# Minibinder variants against a terminase small subunit

The target is a bacterial terminase small subunit.

Target sequence: MAQKTITTVPKLRDSLISQLKSMNSDSATFLDLVEDYISFYKIKNELIADIHDRGVSIEWANSATQKGRKKNDSVSELVKVNAQMLKILQQLHIETLEGDDDSDDDFD

Starting binder: NINFANSAERSFLRYIIGTLSDLIKRDEKYIDDSDDVEVAEEVKGLLAELKEQLAMAQEIIAQ

The predicted pose of the binder on its target:
Amino acid sequence: MAQKTITTVPKLRDSLISQLKSMNSDSATFLDLVEDYISFYKIKNELIADIHDRGVSIEWANSATQKGRKKNDSVSELVKVNAQMLKILQQLHIETLEGDDDSDDDFD
Amino acid sequence: NINFANSAERSFLRYIIGTLSDLIKRDEKYIDDSDDVEVAEEVKGLLAELKEQLAMAQEIIAQ
Repeated sequence: MAQKTITTVPKLRDSLISQLKSMNSDSATFLDLVEDYISFYKIKNELIADIHDRGVSIEWANSATQKGRKKNDSVSELVKVNAQMLKILQQLHIETLEGDDDSDDDFD
Repeated sequence: NINFANSAERSFLRYIIGTLSDLIKRDEKYIDDSDDVEVAEEVKGLLAELKEQLAMAQEIIAQ
């Protein structure tokens, strides 16, 4: 079976949002970051599927006498999408570290 | 004491690390098998970027 566990992404999103709400950490910034990550993850899966279908290099032709191969642009787009997803994860990590500051119990 | 974002961060990172590792293996196989020098050189550049991304993801999860 060549399929990935793509079906876990929507459940992961809903579970994360629900957990953040229960911990009162569902600021608009966190929710936006989660939605952006999910959007890029969907794009990433489409790019991966295209690479599986067409491969890393594809044939192109400008005319009957100008033919060759070029890289599948999905590979380069995937590098860009990975970069955005990693930036999102780094931002989520930073927000978590700052949120831990208020865990002390001063009152009763 | 529950590390809420660490758990969510770890789940997201597992997907990125897994798919980065798979893409790196595919690109390395293509470079090794291919006789198309021009495309292979382009893929080598993308492979280097993918390896940097994998190292970044691994560094984040090691925190």

All structures and changes in binding described here are computed predictions, not measurements.

## Round 1

Q: After E9M, in the binder's first helix, how well does it bind?

A: Probably better than the start. Glutamate hydrogen-bonds to target H93. Methionine gives up that bond but stays against H93 and also reaches target L92, suggesting that a nonpolar chain suits this patch. E9M enters the working design.

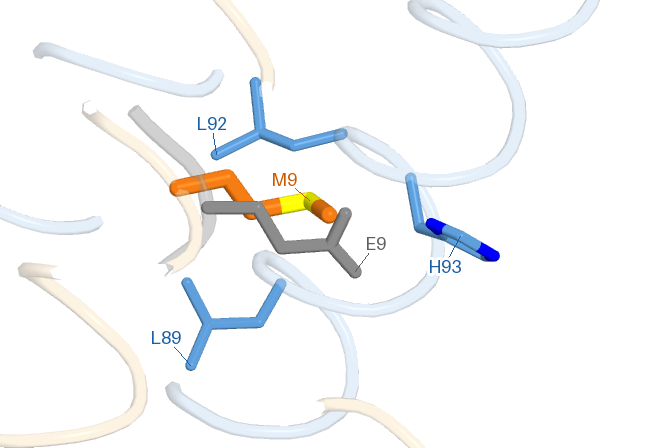
E9M beside target L89, L92 and H93, with the old side chain gray, the new one orange and target residues blue. Dashes in these pictures mark polar contacts in a single prediction; the text counts only contacts that most of the models share.

## Round 2

Q: True or false: Y15I, in the first helix, is predicted to bind less tightly than the working design.

A: False; predicted binding is roughly equal. Tyrosine lies against target Y41 and hydrogen-bonds to target N45, whereas isoleucine only grazes Y41. Binder E42 gains contact with target K71, but why the loss is tolerated is unclear. Y15 stays.

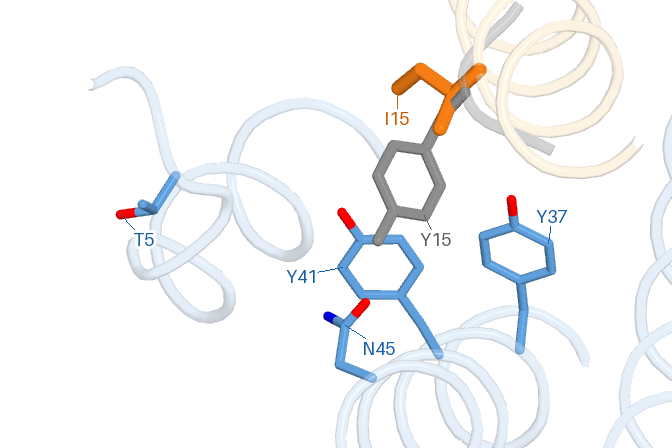
Y15I with target T5, Y37, Y41 and N45.

## Round 3

Q: Could you tell me whether N6T, early in the first helix, is likely to hurt the interaction?

A: No, it probably stays the same. Asparagine only brushes target T96 and threonine makes no lasting contact, so little seems to be at stake. N6 remains.

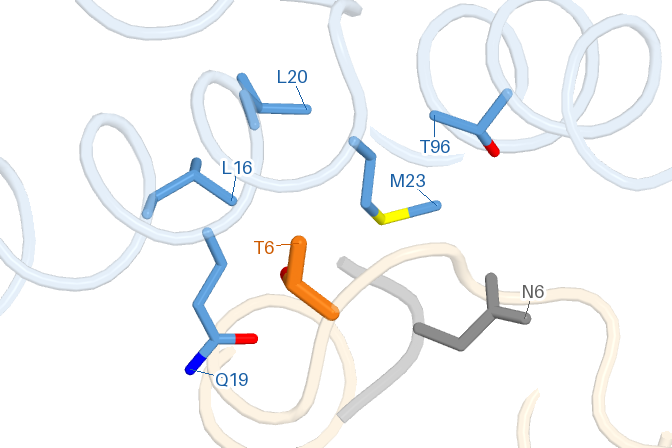
N6T with target Q19, M23 and T96.

## Round 4

Q: Where does I60M, late in the second helix, stand relative to the working design?

A: Ahead in predicted binding. Isoleucine meets target Q90, while methionine also reaches target L89. Binder Y15, I16 and E42 gain contact with target M85, L89 and K71, respectively. The longer, unbranched side chain may help the binder settle against this hydrophobic stretch. I60M is carried forward.

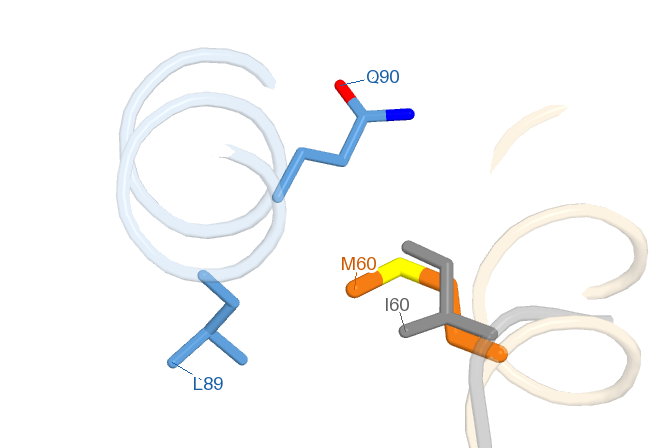
I60M beside target L89 and Q90.

## Round 5

Q: Does L46H, in the second helix, compromise binding?

A: No, it is predicted to match the working design. Histidine covers target K71, V75, S76 and V79 as leucine does, suggesting that the site tolerates some polarity. Elsewhere, binder Y30 loses its hydrogen bond to target S57 without evident cost. The edit is set aside.

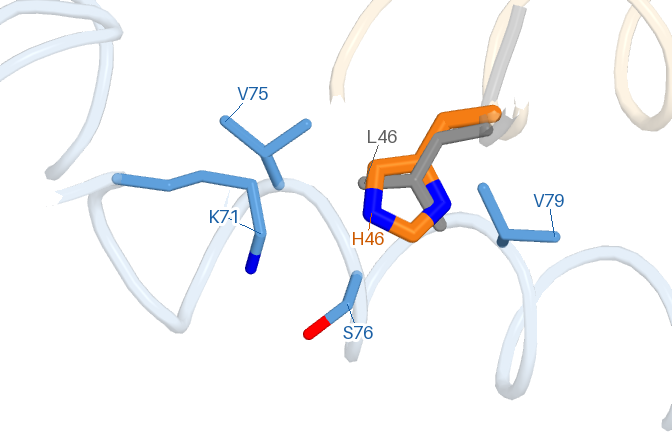
L46H among target K71, V75, S76 and V79.

## Round 6

Q: After E42R, in the second helix, how well does the binder bind?

A: Probably less well than before. Glutamate rests against target K71, which arginine hardly reaches. Replacing a negative charge with a positive one beside a lysine plausibly turns attraction into repulsion. E42 stays.

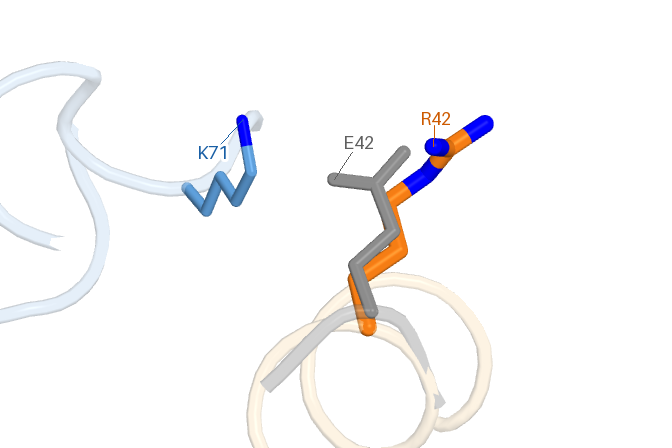
E42R beside target K71.

## Round 7

Q: True or false: L20F, in the first helix, is expected to bind less tightly than the working design.

A: True, and the predicted loss is large. Leucine sits against target N82. With phenylalanine, the binder cannot be placed reliably, so its contacts are unknown. The rigid ring may be too bulky for the space. L20 is retained.

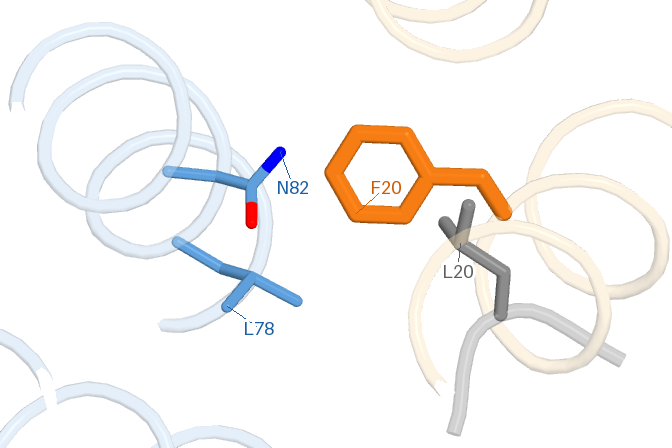
L20F with target L78 and N82.

## Round 8

Q: Could you say whether V39L, early in the second helix, is likely to hurt the interaction?

A: Yes, it likely does. Leucine keeps valine's contacts with target strand residues K70 and K71 and adds R69. However, binder Y30 loses its hydrogen bond to target S57, and binder E42 parts from target K71. The larger side chain may push these partners apart. V39 stays.

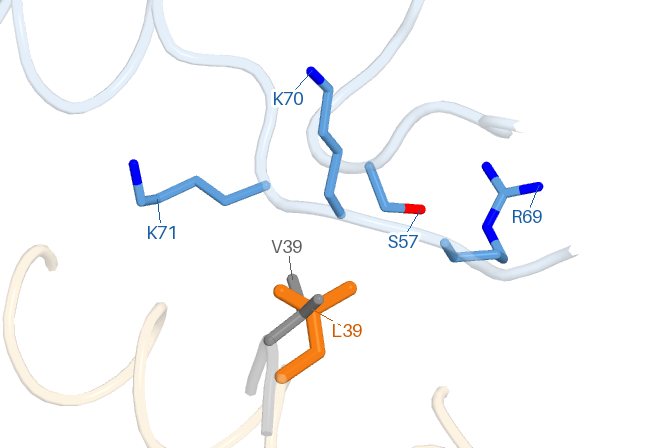
V39L with target S57, R69, K70 and K71.

## Round 9

Q: Where does E49K, midway along the second helix, stand against the working design?

A: Level in predicted binding. Both side chains lean on target V79, probably through their carbon stems, which would make the charge at the tip unimportant. E49 remains.

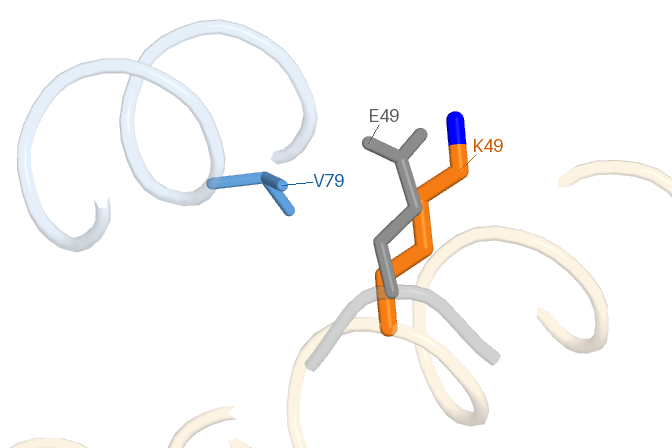
E49K beside target V79.

## Round 10

Q: Does L13M, in the first helix, compromise binding?

A: No, it should match the working design. Either nonpolar side chain meets target L89. Binder N1 and Y15 newly reach target M23 and I6, respectively, without apparent benefit. L13 stays.

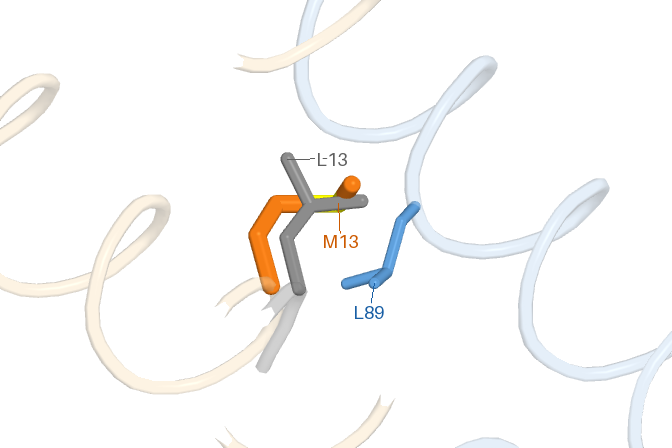
L13M beside target L89.

## Round 11

Q: After F12I, in the first helix, how well does the binder bind?

A: Probably about as well as before. Phenylalanine touches target Y37 and L89, with a backbone hydrogen bond to Y37. Isoleucine loses the bond but keeps both neighbors and adds target L16, so the ring appears dispensable. The edit is not adopted.

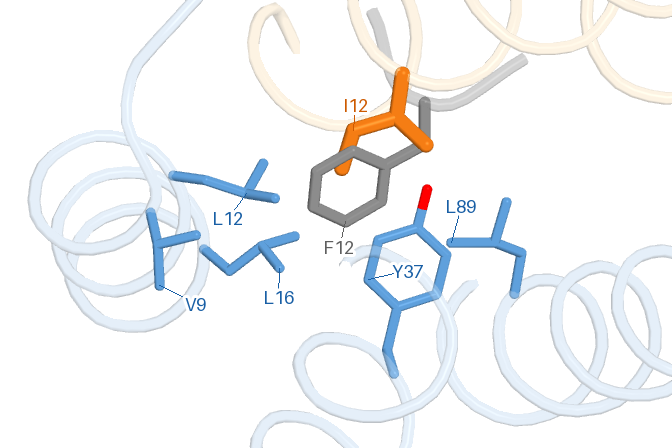
F12I among target L12, L16, Y37 and L89.

## Round 12

Q: True or false: Q53N, in the second helix, is predicted to bind less tightly than the working design.

A: False; modelled binding is about equal. The shorter asparagine keeps the hydrogen bond to the backbone of target V79, but loses glutamine's bond to target N82 and contact with target L86. Binder A57 and M60 now meet L86, perhaps compensating. Q53 remains.

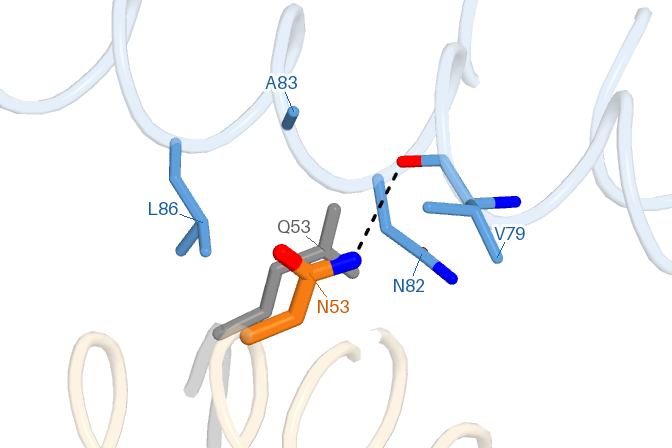
Q53N with target V79, N82, A83 and L86.

## Round 13

Q: Is I16Y, in the first helix, likely to hurt the interaction?

A: No, it is probably unchanged. Tyrosine keeps isoleucine's contacts with target M85, L86 and L89, leaves target Y37, and hydrogen-bonds to the backbone of target N82. Binder Y15 and T19 lose packing against target K44, which may offset the new bond. I16 stays.

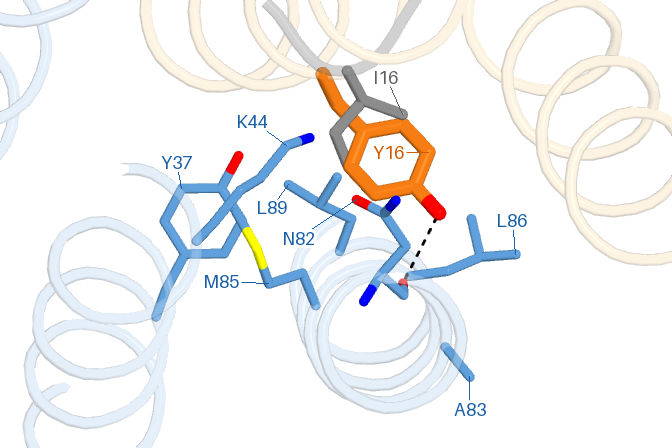
I16Y among target Y37, K44, N82, M85, L86 and L89.

## Round 14

Q: Would you tell me where F12Q stands relative to the working design?

A: Ahead, by prediction. Glutamine keeps phenylalanine's contacts with target Y37 and L89, adds target L12, and hydrogen-bonds to Y37 in place of the earlier backbone bond. The binder also shifts, bringing its A8 against target S15 and Q19 while giving up some contact with target V79, M85 and L89. Since isoleucine brings no gain here, the polar amide, the shift or both may be responsible. F12Q joins the working design.

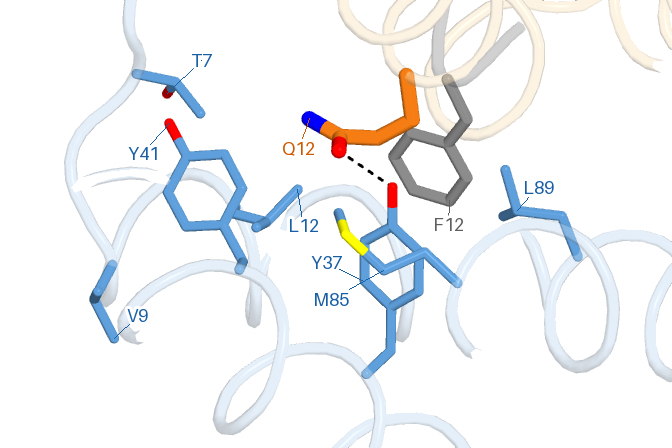
F12Q among target L12, Y37, Y41 and L89.

## Round 15

Q: Does V43W, in the second helix, compromise binding?

A: Yes, it is predicted to do so severely. Valine meets target V56, and tryptophan extends to target S57 and K71 as well. Meanwhile, binder V39 loses its hold on target R69, K70 and K71, suggesting that the large ring levers it off the strand. V43 stays.

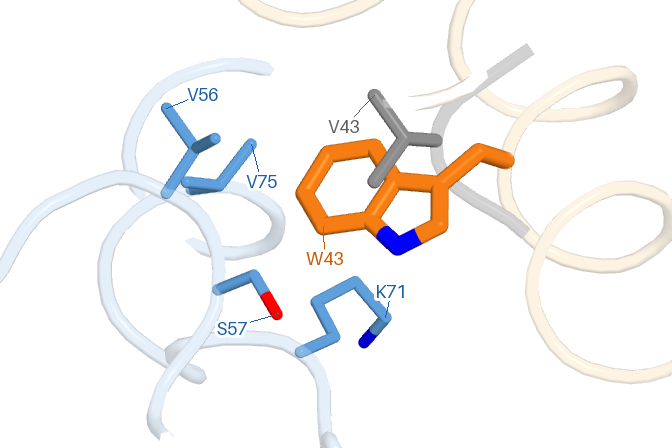
V43W with target V56, S57, K71 and V75.

## Round 16

Q: After Y15L, how well does the binder bind?

A: Probably less well than before. Tyrosine contacts target Q3, Y41 and K44 and hydrogen-bonds to target N45, while leucine only skims target T5 and K44. Isoleucine loses the same bond without penalty in round 2, so the bond alone is no explanation. Tyrosine may matter more now that the binder has shifted. Y15 is retained.

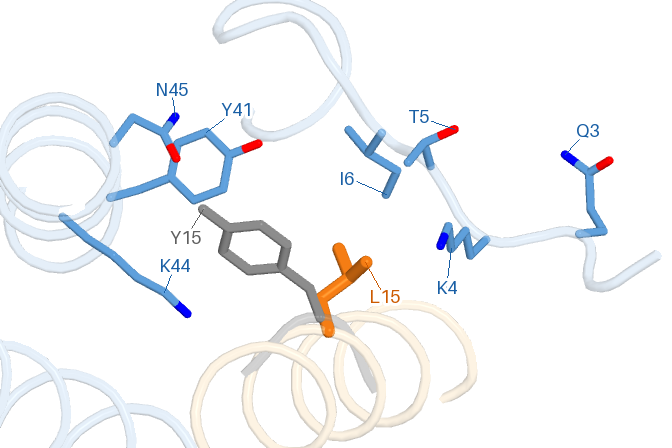
Y15L with target Q3, T5, Y41, K44 and N45.

## Round 17

Q: True or false: L46P is expected to bind less tightly than the working design.

A: False; it is expected to bind more tightly. Proline keeps leucine's contacts with target K71 and V75 but leaves target S76. Binder E42 gains a hydrogen bond to the backbone of K71, binder V43 meets the same lysine, and binder Q53 reaches target A83. Proline usually disrupts helices, but here its compact shape or a small bend may let its neighbors approach, an advantage the larger histidine would lack. L46P is kept.

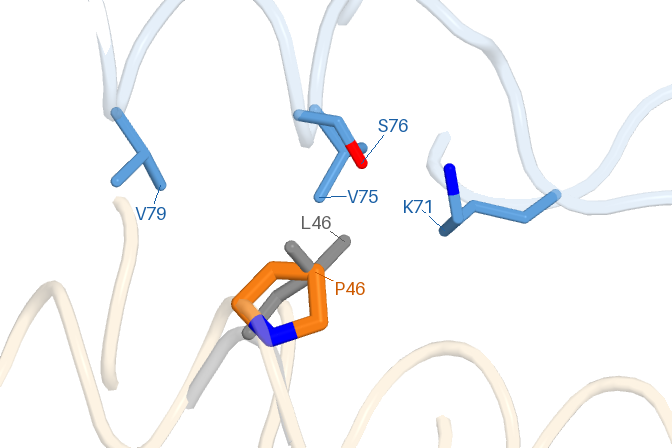
L46P with target K71, V75, S76 and V79.

## The resulting design

The best design is E9M/F12Q/L46P/I60M. It is predicted to bind far better than the start, and its interface is modelled with confidence.

Final sequence: NINFANSAMRSQLRYIIGTLSDLIKRDEKYIDDSDDVEVAEEVKGPLAELKEQLAMAQEMIAQ

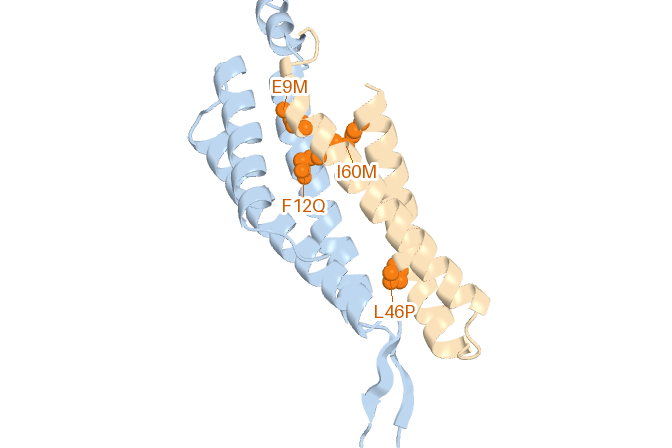
The whole final complex, with the target pale blue, the binder pale orange and side chains that differ from the start as orange spheres.

## What this target wants from a binder

Around target L89 and L92, the predictions favor flexible nonpolar side chains, with methionine at binder positions 9 and 60, supported by leucine or methionine at 13. At binder position 12 they favor glutamine, which can hydrogen-bond to target Y37. In that setting, binder position 15 does better with tyrosine than leucine against target Y41, K44 and N45.

Near target V56 and K71, the predictions favor compact binder residues, with valine at 39 and 43 and proline at 46, alongside glutamate at 42. Binder position 6 tolerates threonine, 16 tyrosine, 49 lysine and 53 asparagine.

Above all, the predictions argue against bulky rings at binder positions 20 and 43, and also against leucine at 39 or arginine at 42. A larger side chain can touch more of the target yet lower predicted binding when its neighbors lose their own contacts.